Designing a Minibinder for Microcella Gluconokinase

This site on gluconokinase from Microcella asks a binder to handle several kinds of chemistry at once. It offers a shallow, alanine-rich helix, a pair of arginines close to a histidine and a tyrosine, and a cluster of aspartates. A 63-residue binder with two helices must cover the nonpolar surface while accommodating both signs of charge.

Target sequence: MPDRPSLVLMGVSAAGKTVVGRDAAARAGVVFLDADDLHPAANVAKMAAGHPLDDADRAPWLDAVGAALRDHRPCVMACSALKRSYRARLRELAPGTLFALLDVPRTVLEGRLARRQGHYMPASLLDSQLATLESPAQGELVTVLDGERSIPQLAQEVADLLPVPASPDVA

Starting binder: SLTEKEQKAAALYLILNKLNDRINLLEARIKEDPGDQPARDEAAFLEVAFDIVDGWFKEVKAQ

A model of the two together, with the target as the first chain:
Amino acid sequence: MPDRPSLVLMGVSAAGKTVVGRDAAARAGVVFLDADDLHPAANVAKMAAGHPLDDADRAPWLDAVGAALRDHRPCVMACSALKRSYRARLRELAPGTLFALLDVPRTVLEGRLARRQGHYMPASLLDSQLATLESPAQGELVTVLDGERSIPQLAQEVADLLPVPASPDVA
Amino acid sequence: SLTEKEQKAAALYLILNKLNDRINLLEARIKEDPGDQPARDEAAFLEVAFDIVDGWFKEVKAQ
């Protein structure tokens, strides 16, 4: 029986959720998963064409993410669960899941995209993600992190959100 | 159903995402340890790979 919950690390594209999440998972001794790997092919094709996803596109994707959070618990999952309804769905599918958000100012995100991501991930997708982003509701359990901190600092902060595992020698 | 063009573009898009993620990880390692020559060498190699795949992606989308 696992005593440790999974954690969803959220952020828009270019926020660093994959890099921070991978390092945090290593520090916490858990597996890292990337929700972008769980999109159906039609969603990937739509994003490759530069078109944002809608709620109907995301529904089967959220089902797959929720299943992975259950099946690979404990894990750190990089996932753009930007709407409160998406987070609620994941909490329903994988109860006890922790949520953290990398909060990065738009101007910083735009600078990061200008180098490589701007050609194959157009600014219109970032605009759609930022327009979709809903701050945690009052009373919603989401830890908000300053996404401008260094990757090692953020990775340690994320790892620290996961409970320390029980000792195997405890009777 | 996806056309052949859409399937190719989707595959190249996923590869670009993975290359970008790996390069970003290496850049963070180099920032923390500027003397990490293996990370520098791999990042330089992957930048070339990224440019090649990005070129294919643009070609597919232009069809």

All structures here are computed, and each verdict rests on a prediction of the interface, not on a measured affinity. Every candidate changes the binder and is compared with the working design, the best one so far.

1. Binder Ala10, in the first helix, rests against the target's Val44 and Ala45. What happens on changing alanine 10 to phenylalanine? The change is predicted to weaken binding greatly, and the starting binder remains the working design. No reliable complex emerges, probably because the helices approach too closely here to admit a ring.

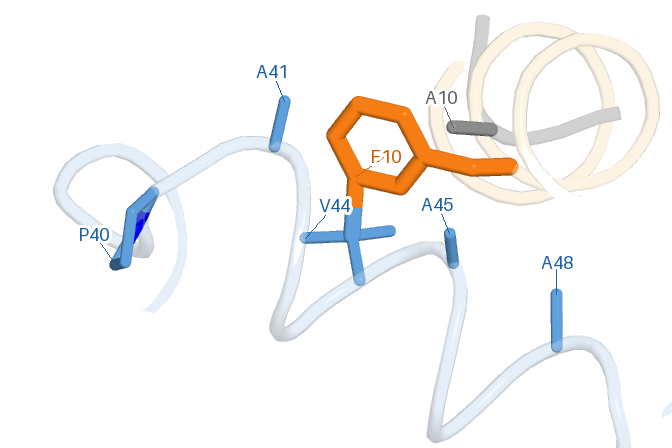
Alanine 10 to phenylalanine beside the target's Val44 and Ala45, with the old side chain gray, the new one orange and target residues blue. Each close-up shows one of several predicted models, with close polar atoms joined by dashes; some don't hold up in repeat predictions, and the text doesn't count them.

2. Binder Tyr13 lies against the target's Met47, Ala48 and Tyr120, Asp21 grazes Thr18 and Val19, Asn24 hydrogen-bonds to Arg116, and Leu25 meets Val19. How does a candidate fare with tyrosine 13 to leucine, aspartate 21 to threonine, asparagine 24 to tryptophan and leucine 25 to valine? Predicted binding is far weaker, and the candidate is dropped. Its placement is uncertain. Losing a ring and a hydrogen bond could both matter, but the four effects cannot be separated.

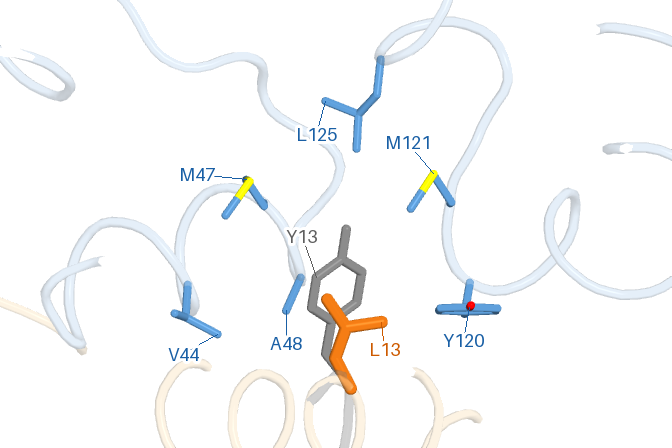
Tyrosine 13 to leucine, overlaid on the earlier pose near target Met47, Ala48 and Tyr120.

3. What about tyrosine 13 to phenylalanine alone, at that same contact with the target's Met47, Ala48 and Tyr120? This is predicted to strengthen binding and becomes the working design. Phe13 keeps all three partners and adds the target's Met121, suggesting that this largely nonpolar patch prefers a ring without a hydroxyl. Elsewhere, binder Lys58 trades packing against target His119 for a hydrogen bond to its backbone, and binder Glu47 loses its salt bridge to Arg115.

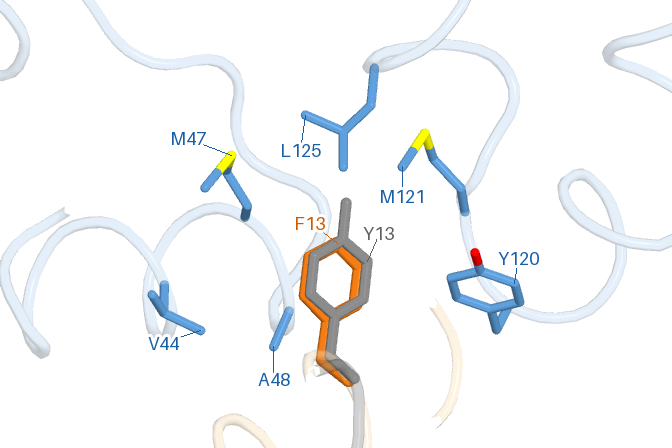
Tyrosine 13 to phenylalanine among target Met47, Ala48, Tyr120 and Met121.

4. Binder Glu32 leans on the target's Pro152. What does glutamate 32 to arginine do? The charge reversal is predicted to weaken binding, so glutamate stays. Arg32 leaves the proline and only brushes target Ser150. It seems to give up a contact without finding a charged partner in return.

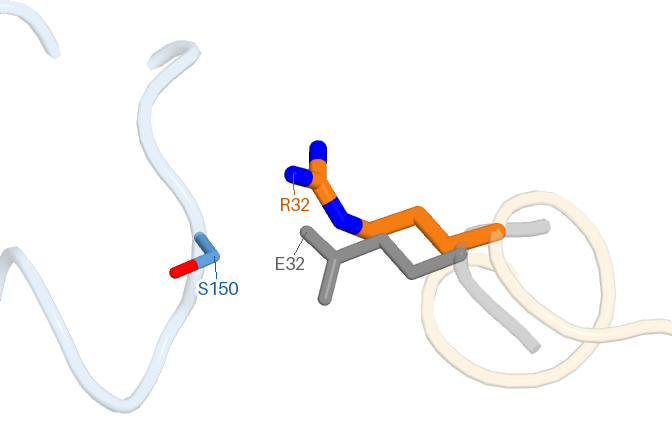
Glutamate 32 to arginine near target Ser150, with the old binder overlaid on the new pose.

5. Binder Leu2 covers the target's Ala41 and Ala45, Ala9 skims Ala48, Glu32 meets Pro152, and Phe50 lies against Arg116 and Tyr120. What follows from leucine 2 to tyrosine, alanine 9 to serine, glutamate 32 to glutamine and phenylalanine 50 to lysine? A large loss of predicted binding rules this candidate out. No dependable pose is found. Replacing a ring with a positive charge beside the target's arginine is one plausible cause among several.

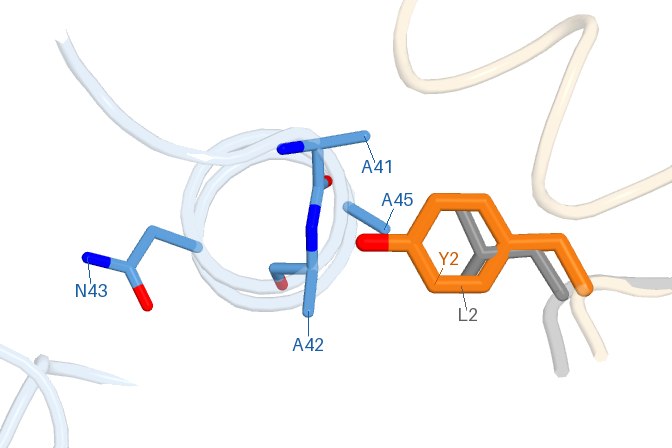
Leucine 2 to tyrosine, overlaid on the earlier pose near target Ala41, Ala42 and Ala45.

6. Binder Asp21 sits close to the like-charged Asp34 of the target. How does aspartate 21 to glutamate compare? Binding is predicted to weaken, and the change is set aside. Glu21 reaches target Thr18, but now lies near both Asp34 and Asp36. The added repulsion probably outweighs the added packing.

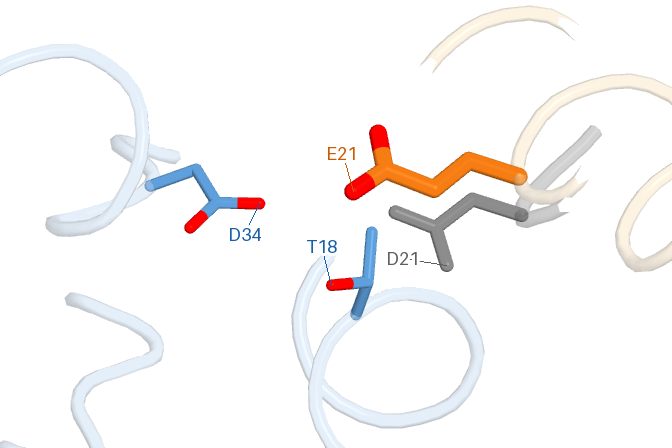
Aspartate 21 to glutamate beside target Thr18 and Asp34.

7. Binder Leu16 presses against the target's Tyr120. What is the effect of leucine 16 to phenylalanine? It is predicted to weaken binding sharply, so leucine remains. The binder has no trustworthy placement. Aromatic rings can pair well, but several binder side chains already surround this tyrosine, and another rigid ring may not fit.

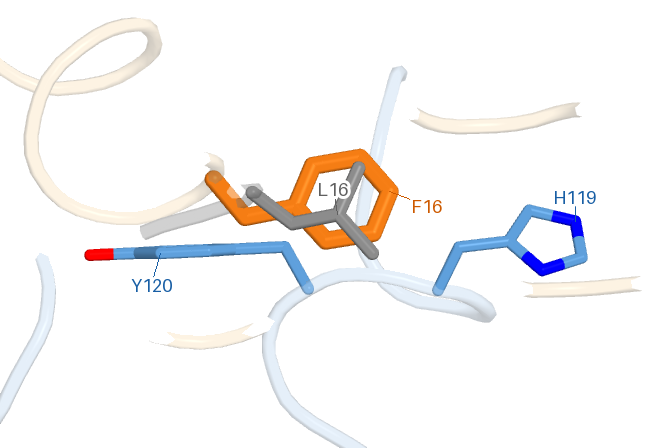
Leucine 16 to phenylalanine near target His119 and Tyr120.

8. Binder Ile23 lies along the target's Arg116. What comes of isoleucine 23 to valine? Predicted binding is essentially unchanged, and the working design keeps isoleucine. Val23 makes the same contact, so a compact, branched side chain appears sufficient even with one carbon fewer.

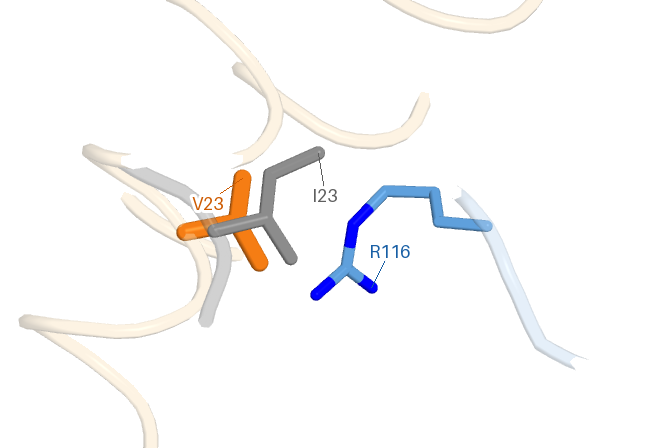
Isoleucine 23 to valine beside target Arg116.

9. Binder Leu2 touches the target's Ala41 and Ala45, Lys18 forms a salt bridge with Asp37, Asp21 is near Asp34, and Glu32 touches Pro152. How do leucine 2 to phenylalanine, lysine 18 to tyrosine, aspartate 21 to glutamate and glutamate 32 to aspartate act together? They are predicted to weaken binding severely and are discarded. The complex cannot be placed with confidence. Glu21 was already unfavorable alone, and removing a positive charge near the target's aspartates may compound the problem.

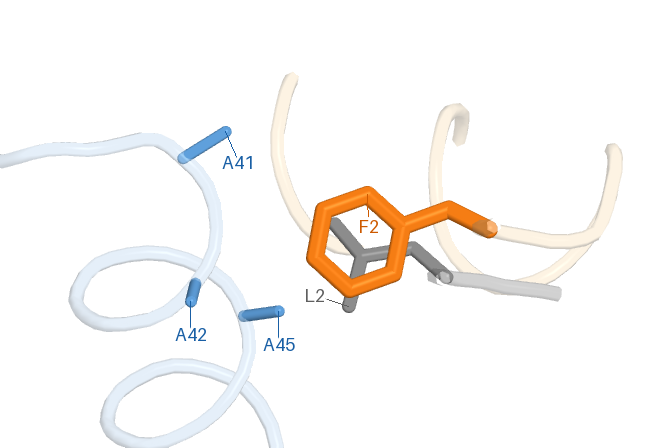
Leucine 2 to phenylalanine near target Ala41, Ala42 and Ala45.

10. What if the binder's contact with target Arg116 is changed by isoleucine 23 to tryptophan? The prediction is much weaker binding, so isoleucine stays. Trp23 finds no lasting partner. Binder Asn17 loses both its hydrogen bond and its packing with target Tyr120, and Phe13 loses Met121, although binder Asp54 gains a hydrogen bond to Tyr120. Since valine is tolerated here, the bulky ring probably disturbs how the helix sits.

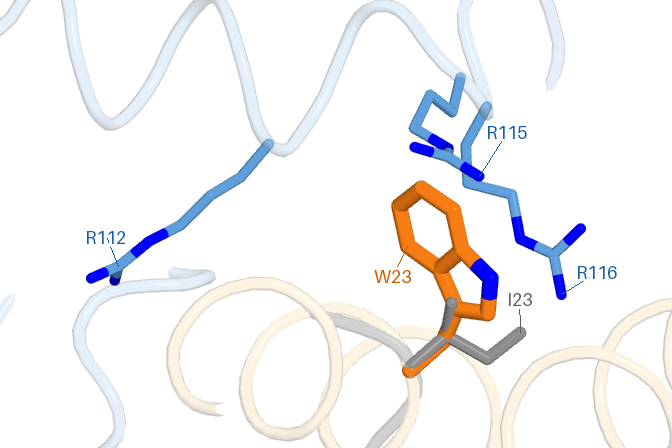
Isoleucine 23 to tryptophan near target Arg112, Arg115 and Arg116, with the old binder overlaid on the new pose.

11. Binder Ala9 skims the target's Ala48, Asn17 hydrogen-bonds to and rests on Tyr120, Asp21 is near Asp34, and Asp54 grazes His119 and Tyr120. What results from alanine 9 to glutamate, asparagine 17 to threonine, aspartate 21 to asparagine and aspartate 54 to glycine? The set is predicted to weaken binding and is not kept. Glu9 and Thr17 make only glancing contacts, Gly54 has no steady one, and Asn21 meets target Thr18. Binder Asn20 gains a hydrogen bond to Tyr120 and Ala28 reaches Ile151, while Lys58 loses its bond to the His119 backbone. Thinner coverage of the target's His119 and Tyr120 may be responsible.

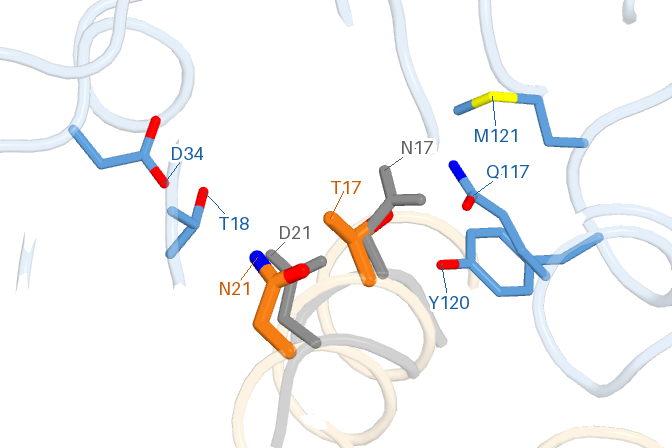
Aspartate 21 to asparagine and asparagine 17 to threonine near target Thr18, Asp34 and Tyr120.

12. Binder Leu2 and Ala9 face the target's Ala41, Ala45 and Ala48, Glu47 pairs with Arg116, and Phe50 covers Arg116 and Tyr120. What do leucine 2 to phenylalanine, alanine 9 to serine, glutamate 47 to proline and phenylalanine 50 to leucine produce? Predicted binding falls steeply, and the working design stands. No convincing arrangement appears. Proline is a suspect, since it removes a salt bridge and tends to break helices, but it is not tested alone.

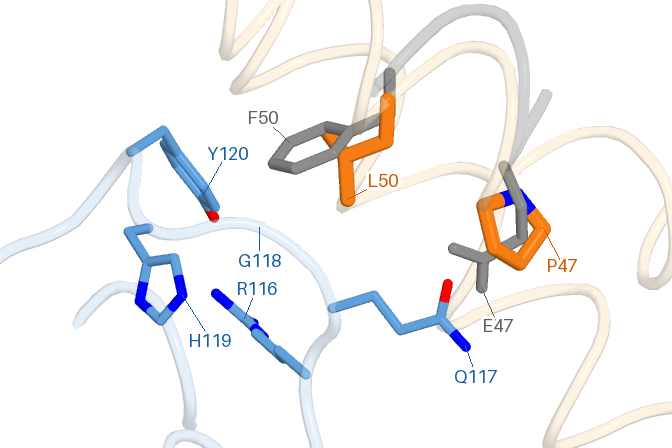
Phenylalanine 50 to leucine and glutamate 47 to proline near target Arg116, His119 and Tyr120.

13. Binder Glu6 brushes the target's Ala45, Leu14 meets Val44, Ile23 meets Arg116, and Lys61 hydrogen-bonds to the Ala48 backbone. Where do glutamate 6 to asparagine, leucine 14 to phenylalanine, isoleucine 23 to tryptophan and lysine 61 to glutamine lead? This candidate is predicted to bind far more weakly and is dropped. Its pose is unresolved. Trp23 alone caused a large predicted loss, so little can be learned about the other three changes.

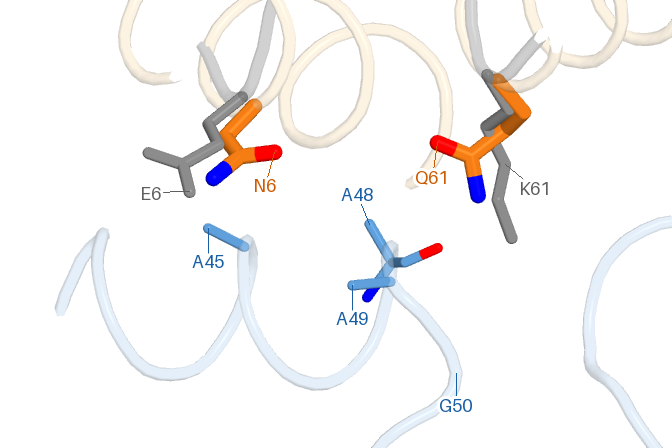
Lysine 61 to glutamine and glutamate 6 to asparagine, overlaid on the earlier pose near target Ala45 and Ala48.

14. Binder Asp21 is near the target's Asp34, Asn24 hydrogen-bonds to Arg116, Leu25 touches Val19, and Asp54 grazes His119 and Tyr120. What happens with aspartate 21 to asparagine, asparagine 24 to aspartate, leucine 25 to isoleucine and aspartate 54 to leucine? Together they are predicted to strengthen binding, and all four enter the working design. On the target, Asn21 now meets Thr18, Asp24 forms a salt bridge with Arg116, Ile25 spans Val19 and Arg22, and Leu54 covers His119 and Tyr120. Binder Asn20 also gains Gln117, while Phe13 loses Met121, Phe57 loses Ala48, and Lys58 loses its backbone bond to His119. Moving a negative charge from beside an aspartate to beside an arginine likely helps, as may the extra packing, but no single change can claim the gain.

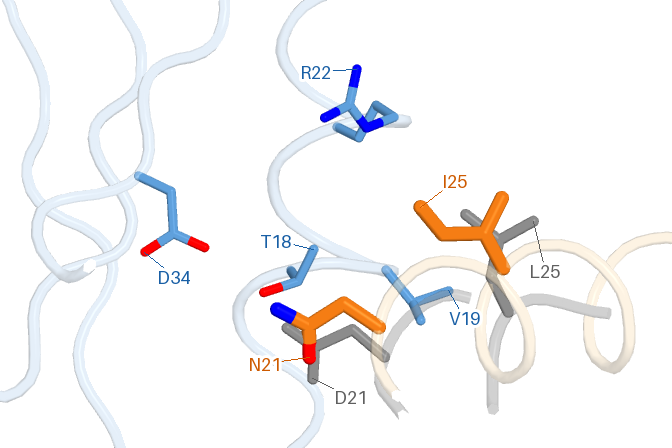
Leucine 25 to isoleucine and aspartate 21 to asparagine among target Thr18, Val19, Arg22 and Asp34.

15. With binder Asp24 now paired with the target's Arg116, what does aspartate 24 to lysine do? It is predicted to weaken binding, so aspartate is retained. Lys24 loses the salt bridge and rests on target Val19. Binder Phe13 regains Met121 and Ala28 reaches Ile151, while Asn20 loses Gln117. The extra packing apparently cannot make up for the missing charge pair.

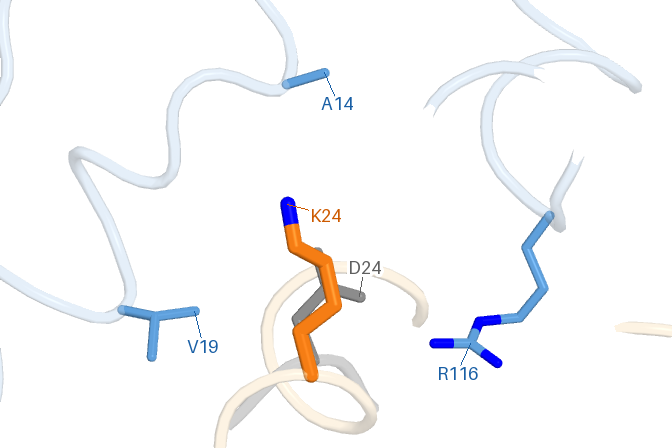
Aspartate 24 to lysine near target Ala14, Val19 and Arg116.

16. Binder Leu54 covers the target's His119 and Tyr120. How does leucine 54 to isoleucine fare? The predicted difference in binding is negligible, and leucine stays. Ile54 touches the same two rings, suggesting that either shape supplies enough nonpolar surface.

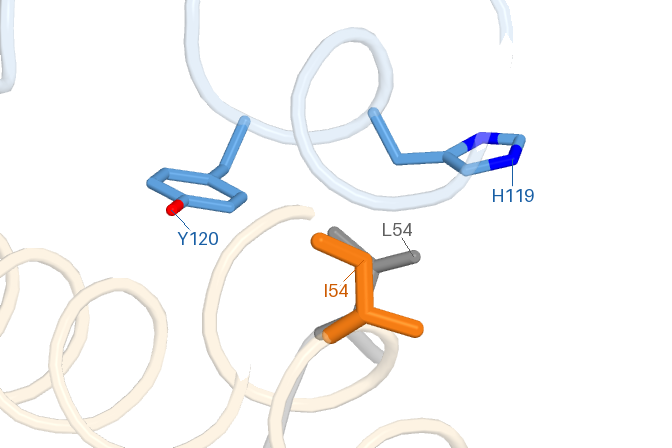
Leucine 54 to isoleucine beside target His119 and Tyr120.

17. Binder Phe13 lies against the target's Met47, Ala48 and Tyr120, Leu16 meets Tyr120, Lys18 pairs with Asp37, and Ala28 skims Val19 and Ile151. What follows from phenylalanine 13 to serine, leucine 16 to isoleucine, lysine 18 to alanine and alanine 28 to aspartate? The combination is predicted to weaken binding drastically and is not adopted. No reliable docking remains. Losing both a central ring and a salt bridge could explain this, though their shares are unknown.

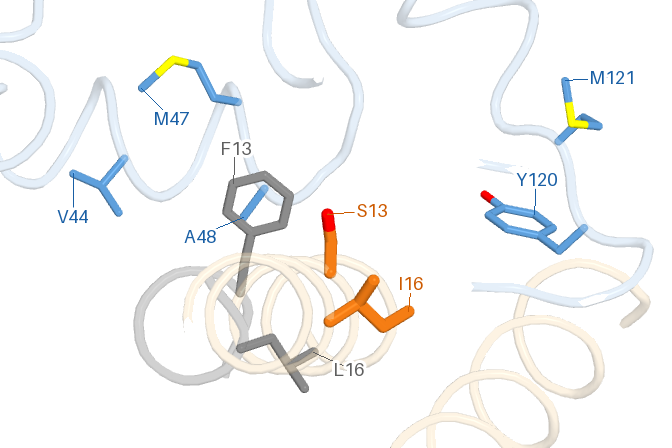
Phenylalanine 13 to serine and leucine 16 to isoleucine near target Met47, Ala48 and Tyr120.

The best design is candidate 14, which carries Phe13, Asn21, Asp24, Ile25 and Leu54. Its interface is modelled with confidence, and it is predicted to bind far more strongly than the starting binder.

Final binder: SLTEKEQKAAALFLILNKLNNRIDILEARIKEDPGDQPARDEAAFLEVAFDIVLGWFKEVKAQ

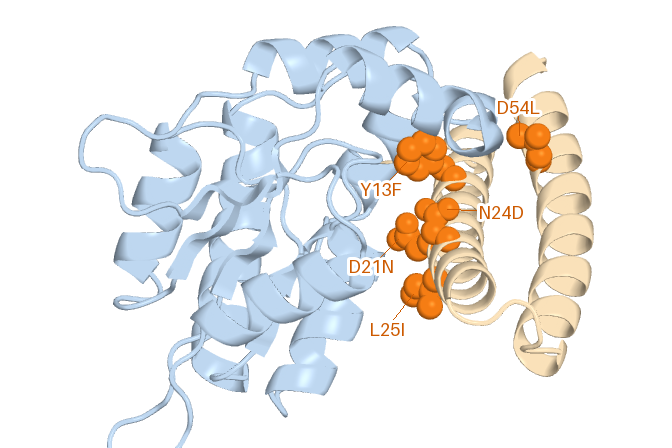
The whole final complex, with the target pale blue, the binder pale orange and side chains that differ from the start as orange spheres.

For this target, the predictions favor a close, mostly nonpolar fit around its Tyr120. The binder supplies phenylalanine at 13, leucine at 16, leucine or isoleucine at 54, rings at 50 and 57, and a hydrogen bond from Asn17. Against the target's alanine-rich helix, they favor keeping binder position 10 small, flanked by Leu2 and by Lys61, which bonds to the target's backbone.

They also favor matched charges. Binder Asp24, Glu27 and Glu47 pair with the target's Arg116, with Glu27 also reaching Arg115 and a compact isoleucine or valine at 23 alongside. Near the target's aspartates, the best design has Lys18 and neutral Asn21, with Ile25 covering target Val19 and Arg22, though none of these three is tested alone. The clearest things to avoid in the binder are aromatic bulk at 10, 16 or 23, a longer acid at 21, lysine at 24 and arginine at 32.